# Mutating a nanobody against a CENP-V/GFA domain protein

A tyrosine lay on a strand at the centre of the target site, offering a ring for nonpolar contact and a hydroxyl for hydrogen bonding. Around it were a leucine and a scattering of acidic and basic side chains. The target was a CENP-V/GFA domain-containing protein from Gammaproteobacteria, and the binder was a nanobody (VHH).

Target sequence: MVNKYYGSCLCGRVSYEVSGDFDAFYLCHCSRCQKDTGSAHAANLFAKAGRLVWLKGEADVTHYQHPGSLHTKSFCQCCGSALPSFSESINCVVVPAGSLDTPIPVTPTAKIFVANCAAWSADLSNVPSFDALPGQAKRDPK

Starting nanobody: DVQLQESGGGLVQAGGSLRLSCAASGSITSFTVIGWWRQAPGKEREFVARILSTGDIALADSVKGRFTISIDSAENTLALQMNRLKPEDTAVYYCFAVLGGGYWGQGTQVTVSS

Predicted starting complex, target first:
């Protein structure tokens, strides 16, 4: 059976369909993924036999290839939201987890490149949690 | 915001038929995608069927030949006609739509007794 998943960018100009099954779900902590996302890691799903179809706004999708590396980024040129791409080097559809509007049927397979993780993100267990902005319902620290 | 409301679920014997409906706020023909997902107890939510704004239809292999998806423009509803139902079709059926972002209904239970 071939599953179908749907996603979009923040501004709604771009929508997509991915058909197939996800072979892996990685949380990548390498320095390029940190720079790319502005965050501790990139969260990507990988579909080796997957098929990506743009349903709306393909002309607003920008593809960036970082010189001298295999790192690529696809995003909405209007809002900057990360969007799927096809990686020729691994023959695979790569889907940013946060771009999906349909449920993700798998949990993360692994955290990868943790040796390169940002120091501030290495151990967050004692960081206070709030249900909303600070000053809202606080959750107990661990 | 798009609001979706499913109806038509219930209990039916194996081999029977059932018709689900999904009412939408706003014009259903303007959605980029509208369709059905289902979730059986203890399983992942899975794709059933969808219609694109172009009219293109896709169904999961497990329901091809038994289920039919359609839009009723006059009633502004999405329908799922389910024939030759099997116990394996027992699930909560969710309506899903894309209009800029994704939107889910609350689901309707379908139970197929053997």

Residues are numbered sequentially along each chain, without an antibody numbering scheme. Every structure and effect on binding described here was computed, and is at best a plausible estimate rather than a measurement.

In the starting model, binder Val33, Trp37, Arg50 and Phe96 surrounded that tyrosine, target Tyr6. Arg50 also formed a salt bridge with target Glu17, while lying near the like charge of target Lys4. Binder Thr32 and Leu52 rested against target Leu55, and the CDR3 backbone hydrogen-bonded to target Ser8 and Asp101. Each variant was compared with its parent, the best design up to that point, and replaced it only by ranking higher.

## 1. Gly101Asp

Gly101Asp ranked far lower than the parent. This CDR3 glycine had grazed target Ser8 and Asp101, and with aspartate in its place the nanobody could not be positioned reliably. Repulsion between the new carboxylate and target Asp101 was a plausible cause, as was the loss of glycine's backbone freedom.

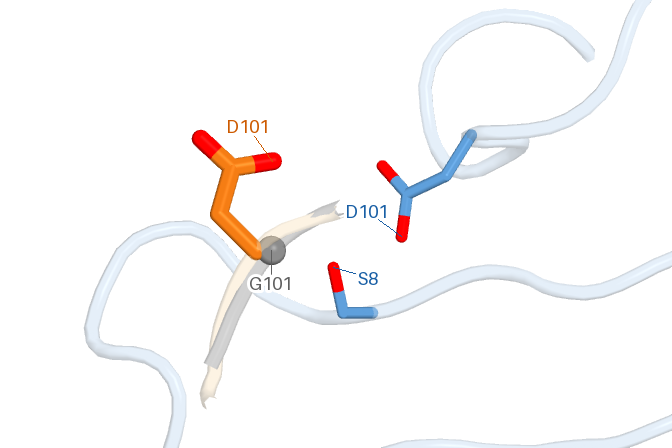
Binder Gly101Asp with target Ser8 and Asp101; close-ups show the old side chain in gray, the new one in orange and target residues in blue. The close-ups each come from a single predicted structure, whose polar contacts are dashed; a bond that most other predictions lack is treated as absent in the text.

## 2. Leu52Tyr/Phe96Tyr/Gly101Glu

With Leu52Tyr/Phe96Tyr/Gly101Glu, the modelled interface deteriorated and the nanobody adopted a different pose. In CDR2, Tyr52 left target Leu55 and only brushed Ile90 and Asn91. In CDR3, Tyr96 exchanged target Tyr6, Asp101 and Thr102 for Leu70 and Ser89, while Glu101 formed a salt bridge with target Arg32 and a hydrogen bond with His71. The move was consistent with an acid at binder position 101 being unwelcome at the original site, although either tyrosine could have contributed.

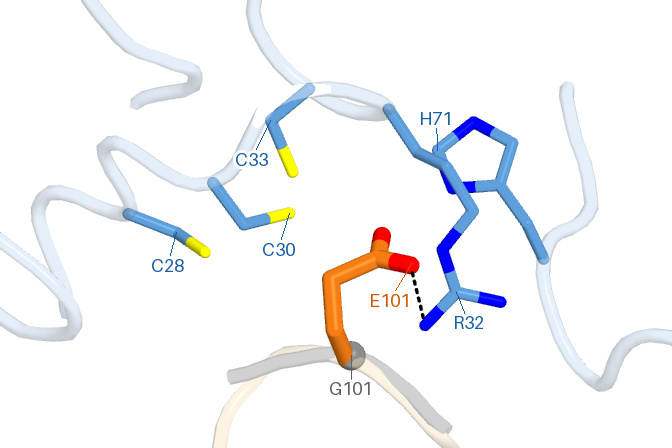
Binder Gly101Glu with target Cys30, Arg32, Cys33 and His71, the old binder superimposed on the new pose.

## 3. Val33Tyr/Leu52Ala/Ala58Ser

The variant Val33Tyr/Leu52Ala/Ala58Ser ranked much lower. The original CDR1 and CDR2 residues had touched target Tyr6, Leu55 and Lys4, respectively, but no dependable complex emerged after mutation. Binder Tyr33 may have crowded the target's ring, and Ala52 may have been too short to reach its leucine.

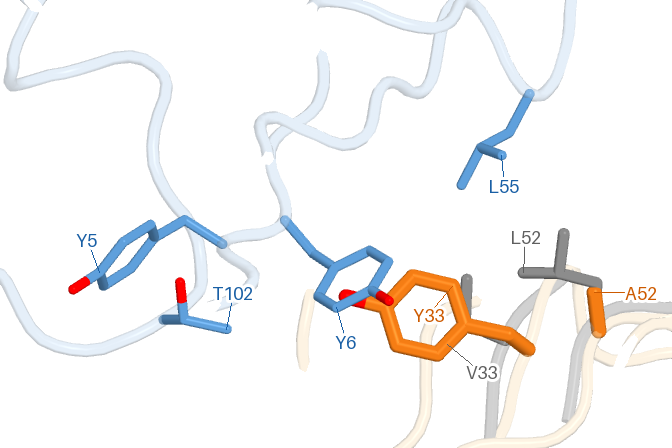
Binder Val33Tyr/Leu52Ala, superimposed on the parent's pose, with target Tyr5, Tyr6, Leu55 and Thr102.

## 4. Phe96Leu/Gly100Arg

Phe96Leu/Gly100Arg, both in CDR3, made the modelled interface deteriorate sharply. Phe96 had lain against target Tyr6, Asp101 and Thr102, and the Gly100 backbone had hydrogen-bonded to target Ser8. The new pose was too uncertain to interpret, so either the lost aromatic ring or the added bulk and charge could have been responsible.

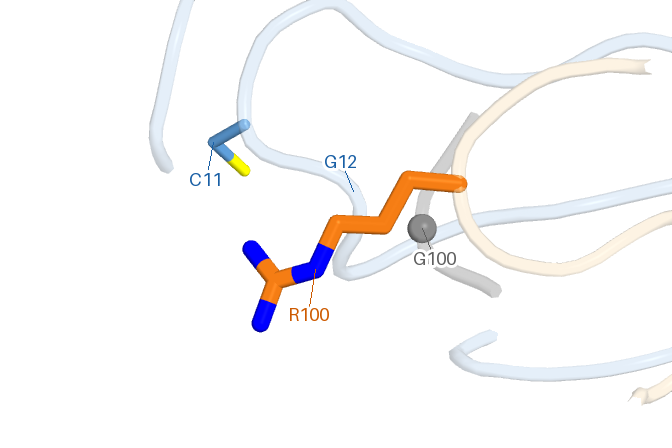
Binder Gly100Arg with target Cys11 and Gly12.

## 5. Ala58Tyr/Phe96Tyr/Gly102Asn

Combining Ala58Tyr/Phe96Tyr/Gly102Asn gave a far lower rank. In the parent, Ala58 had met target Lys4, Phe96 had adjoined target Tyr6, and the Gly102 backbone had bonded to target Asp101. Each mutation enlarged a residue already in contact, which suggested crowding, but the variant had no trustworthy pose in which to check this.

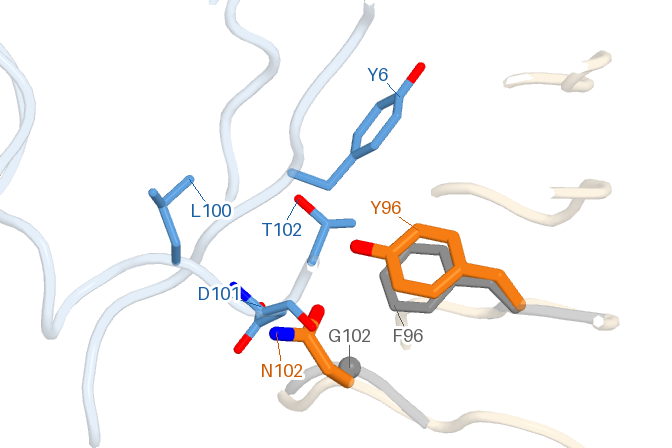
Binder Phe96Tyr/Gly102Asn, superimposed on the parent's pose, with target Tyr6, Leu100, Asp101 and Thr102.

## 6. Thr32Asp/Gly100Arg/Gly102Ala

Thr32Asp/Gly100Arg/Gly102Ala ranked lower. In CDR1, Asp32 kept threonine's contact with target Leu55 and added a hydrogen bond to Ser15 and a salt bridge to Lys56. In CDR3, however, the backbone hydrogen bonds of both glycines disappeared: Arg100 merely skimmed the target, and Ala102 leaned on target Asp101. Binder Phe96 also lost its contact with Asp101, and binder Trp104 its hydrogen bond there. These losses apparently outweighed an attractive new charge pair.

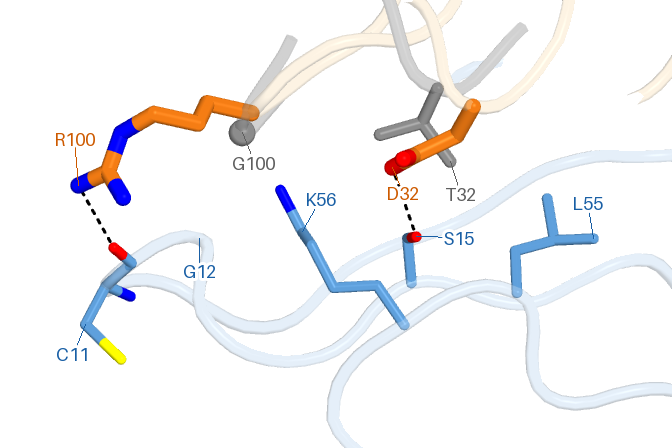
Binder Thr32Asp/Gly100Arg with target Cys11, Gly12, Ser15, Leu55 and Lys56.

## 7. Thr32Asn/Val98Ile/Gly102Ala

The modelled interface deteriorated greatly with Thr32Asn/Val98Ile/Gly102Ala. Binder Thr32 had contacted target Leu55, Val98 had only just reached target Tyr6 and Ser15, and Gly102 had bonded to target Asp101. Modest as the mutations were, they left no credible pose, and the contacts did not reveal why. The starting design remained the parent.

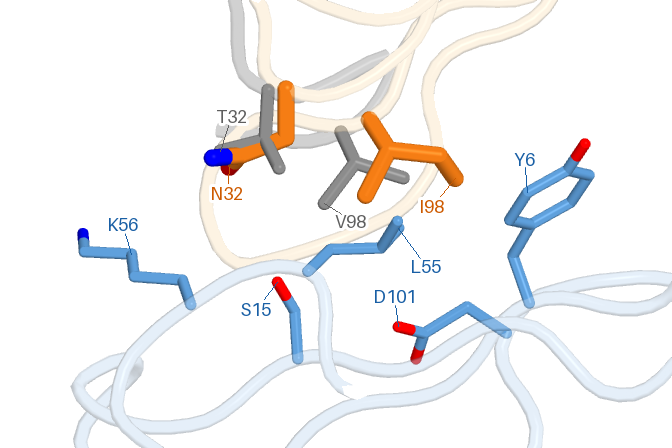
Binder Thr32Asn/Val98Ile with target Tyr6, Ser15, Leu55, Lys56 and Asp101.

## 8. Leu52Ile/Val98Tyr/Gly102Asn

With Leu52Ile/Val98Tyr/Gly102Asn, the modelled interface improved, and this variant became the parent. Where valine had scarcely reached the target, Tyr98 in CDR3 lay against target Tyr6 and Asp101 and hydrogen-bonded to Asp101 and the Gly7 backbone. A long aromatic side chain with a polar tip seemed well matched to this mixed surface.

Binder Ile52 preserved the contact with target Leu55, and Asn102 bonded to the backbone of target Asp101. The pose shifted, costing some framework contacts and the hydrogen bond from binder Arg50 to target Tyr6. This variant alone could not assign the gain to any one mutation.

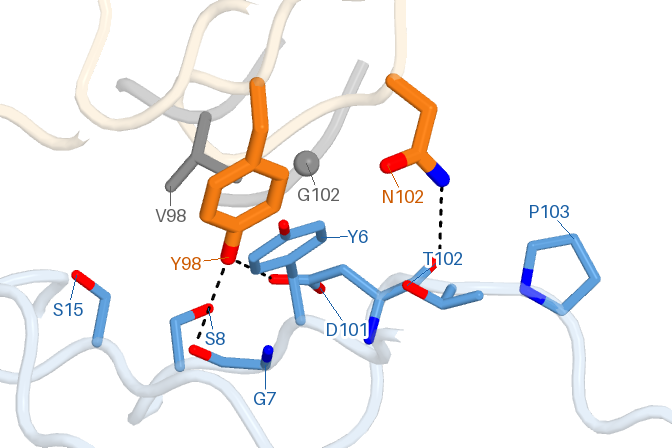
Binder Val98Tyr/Gly102Asn with target residues including Tyr6, Gly7 and Asp101.

## 9. Ser53Asn/Ala58Ser

The CDR2 pair Ser53Asn/Ala58Ser ranked higher and was carried forward. The old residues had made only glancing contact with target Leu55 and Lys4. The longer Asn53 now hydrogen-bonded to the Leu55 backbone, and the Ser58 hydroxyl to Lys4. Either bond may have helped. Ala58Ser had also appeared in variant 3, hinting that the trouble there lay in its companion mutations or the different parent.

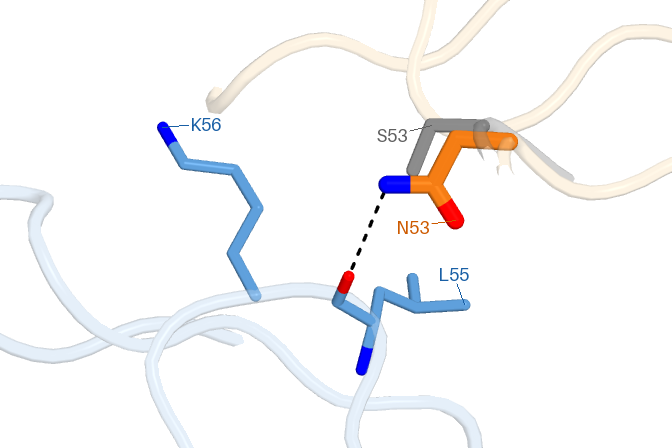
Binder Ser53Asn with target Leu55 and Lys56.

## 10. Tyr98Val

The reversion Tyr98Val ranked far lower. Valine still touched target Tyr6 but gave up the tyrosine's contacts with Leu55 and Asp101 and its hydrogen bonds to Gly7 and Asp101. Binder Asn102 lost its hydrogen bond as well. This single mutation showed that the parent's predicted interface depended heavily on Tyr98, which perhaps also held the neighbouring part of CDR3 in place.

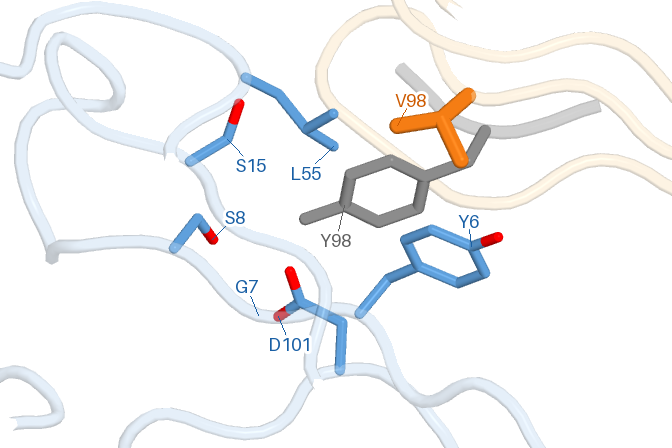
Binder Tyr98Val with target residues including Tyr6, Gly7, Leu55 and Asp101.

## 11. Val33Ala/Arg50Lys/Ser58Lys

Val33Ala/Arg50Lys/Ser58Lys caused a large deterioration of the modelled interface. Val33 had contacted target Tyr6 and Leu55, Arg50 had paired with target Glu17, and Ser58 had bonded to target Lys4. The variant could not be placed with confidence. Alanine offered less nonpolar surface, Lys50 may have reproduced arginine's geometry poorly, and Lys58 may have repelled target Lys4.

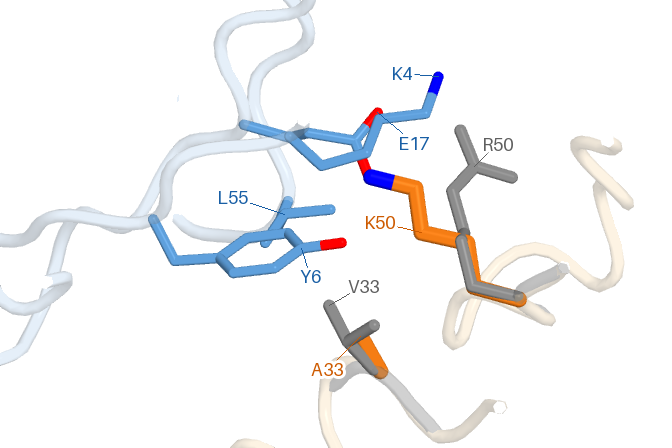
Binder Val33Ala/Arg50Lys, superimposed on the parent's pose, with target Lys4, Tyr6, Glu17 and Leu55.

## 12. Leu99Asp

Leu99Asp improved the modelled interface and gave the next parent. The CDR3 leucine had made no consistent contact with the target, whereas aspartate formed a salt bridge with target Lys56. The gain could have come from that charge pair or simply from replacing an unused hydrophobic side chain with a small polar one.

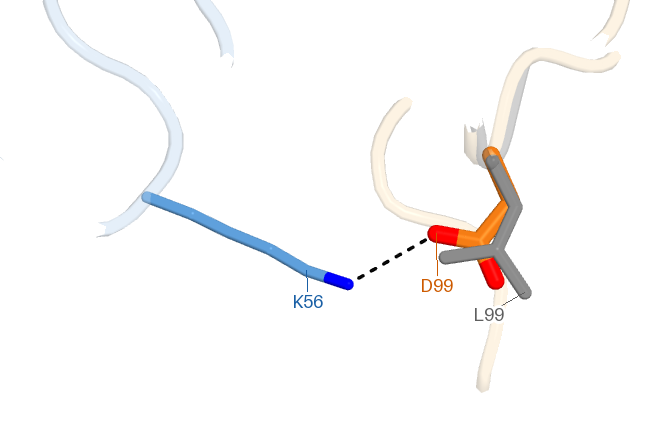
Binder Leu99Asp with target Lys56.

## 13. Ser58Gln

Ser58Gln ranked lower than its parent. Glutamine retained serine's hydrogen bond to target Lys4, but elsewhere binder Val33 lost contact with target Leu55. Accommodating the longer side chain may have nudged the nanobody, since the local contact alone did not explain the result.

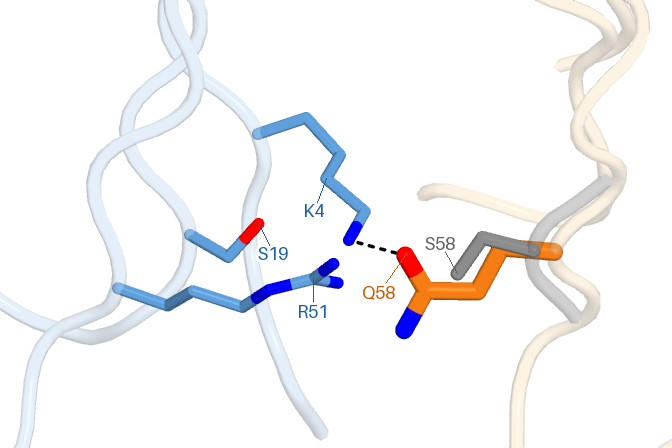
Binder Ser58Gln with target Lys4, Ser19 and Arg51.

## 14. Thr32Asp/Tyr98Val

After Thr32Asp/Tyr98Val, the modelled interface deteriorated severely. Thr32 had rested on target Leu55, and Tyr98 had spanned target Tyr6, Gly7, Leu55 and Asp101, but the variant had no reliable arrangement. Given variant 10, removing the tyrosine probably accounted for much of the decline, and Asp32 did not rescue it.

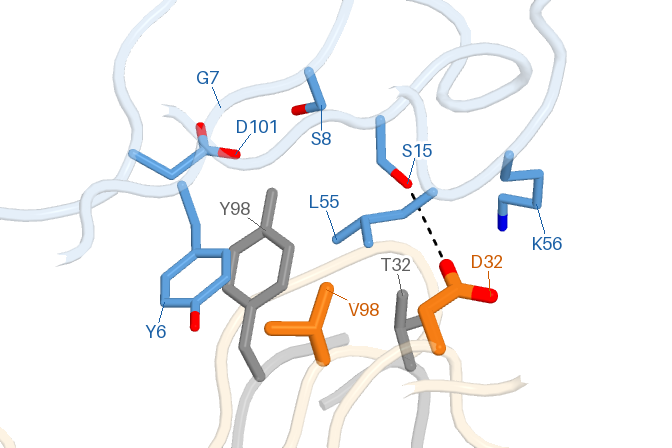
Binder Thr32Asp/Tyr98Val with target residues including Tyr6, Gly7, Leu55, Lys56 and Asp101.

## 15. Arg50Ile/Ser58Leu/Phe96Met

Arg50Ile/Ser58Leu/Phe96Met ranked much lower, with its pose unresolved. Isoleucine and leucine could not supply the parent's salt bridge to target Glu17 or hydrogen bond to Lys4, and methionine removed a ring beside target Tyr6. Nonpolar residues presumably suited the charged patch poorly, though the mutations were not tested separately.

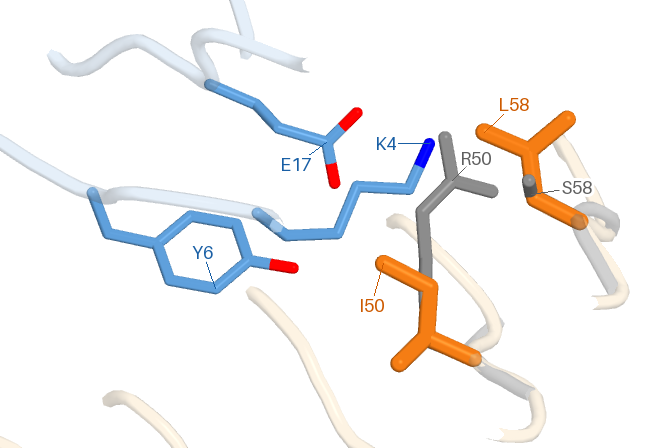
Binder Arg50Ile/Ser58Leu, superimposed on the parent's pose, with target Lys4, Tyr6 and Glu17.

## 16. Asp99Ser

Asp99Ser left the rank essentially unchanged, so the parent kept Asp99. Serine lost the salt bridge to target Lys56 and found no lasting contact of its own. The bridge therefore appeared dispensable, and the gain in variant 12 more likely reflected exchanging leucine for a small polar residue.

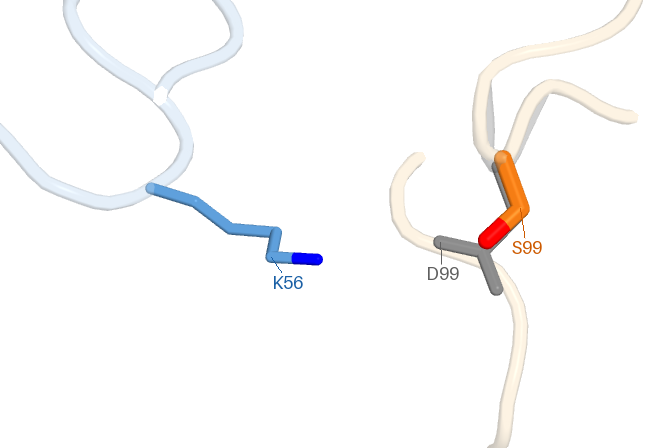
Binder Asp99Ser with target Lys56.

## 17. Gly100Asp

With Gly100Asp, the variant ranked lower and was set aside. In this parent, Gly100 only brushed target Asp101, and aspartate made no persistent contact. Charge repulsion was possible, but both variants containing Gly100Arg had also ranked lower, so a preference for glycine's small size or flexibility was the simpler inference.

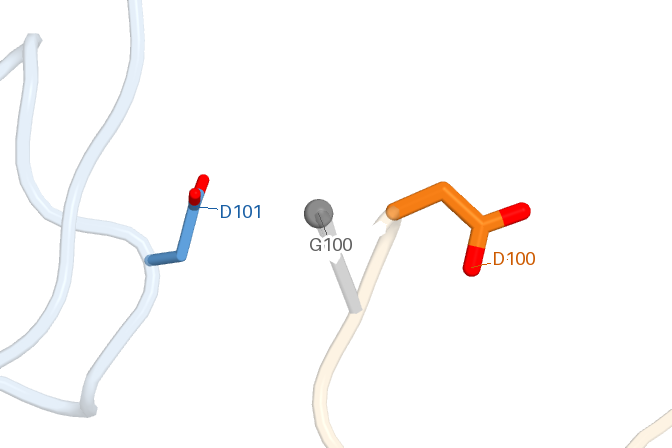
Binder Gly100Asp with target Asp101.

## The final design and what the target favored

The best design overall was variant 12, which carried Leu52Ile/Ser53Asn/Ala58Ser/Val98Tyr/Leu99Asp/Gly102Asn. It ranked far higher than the starting nanobody, and its interface was predicted with confidence.

Final sequence: DVQLQESGGGLVQAGGSLRLSCAASGSITSFTVIGWWRQAPGKEREFVARIINTGDISLADSVKGRFTISIDSAENTLALQMNRLKPEDTAVYYCFAYDGGNYWGQGTQVTVSS

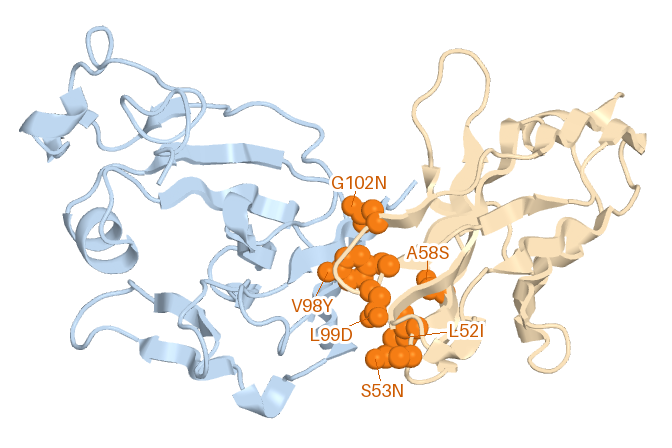
The whole final complex, with the target in pale blue, the binder in pale orange and the side chains that differ from the start as orange spheres.

The predictions favored a binder that covered target Tyr6 and Leu55 with nonpolar surface and made polar contacts around them. The clearest preference was for tyrosine at binder position 98, which reached both while hydrogen-bonding to target Gly7 and Asp101. Binder Val33, Trp37 and Phe96 completed the cover of Tyr6, and Thr32, Val33 and Ile52 that of Leu55.

Around this core, the favored binder offered Arg50 to target Glu17, Asn53 and Asn102 to the target backbone at Leu55 and Asp101, and a short Ser58 to target Lys4. Of these, only position 58 was tested alone, where serine outranked glutamine. Binder position 99 did about equally well with aspartate or serine.

The predictions disfavored shrinking binder Tyr98 to valine, leaving leucine at position 99, and replacing Gly100 or Gly101 with charged residues. Every variant that altered binder Thr32, Val33, Arg50 or Phe96 also ranked lower, always alongside other mutations, so the evidence tentatively favored keeping them.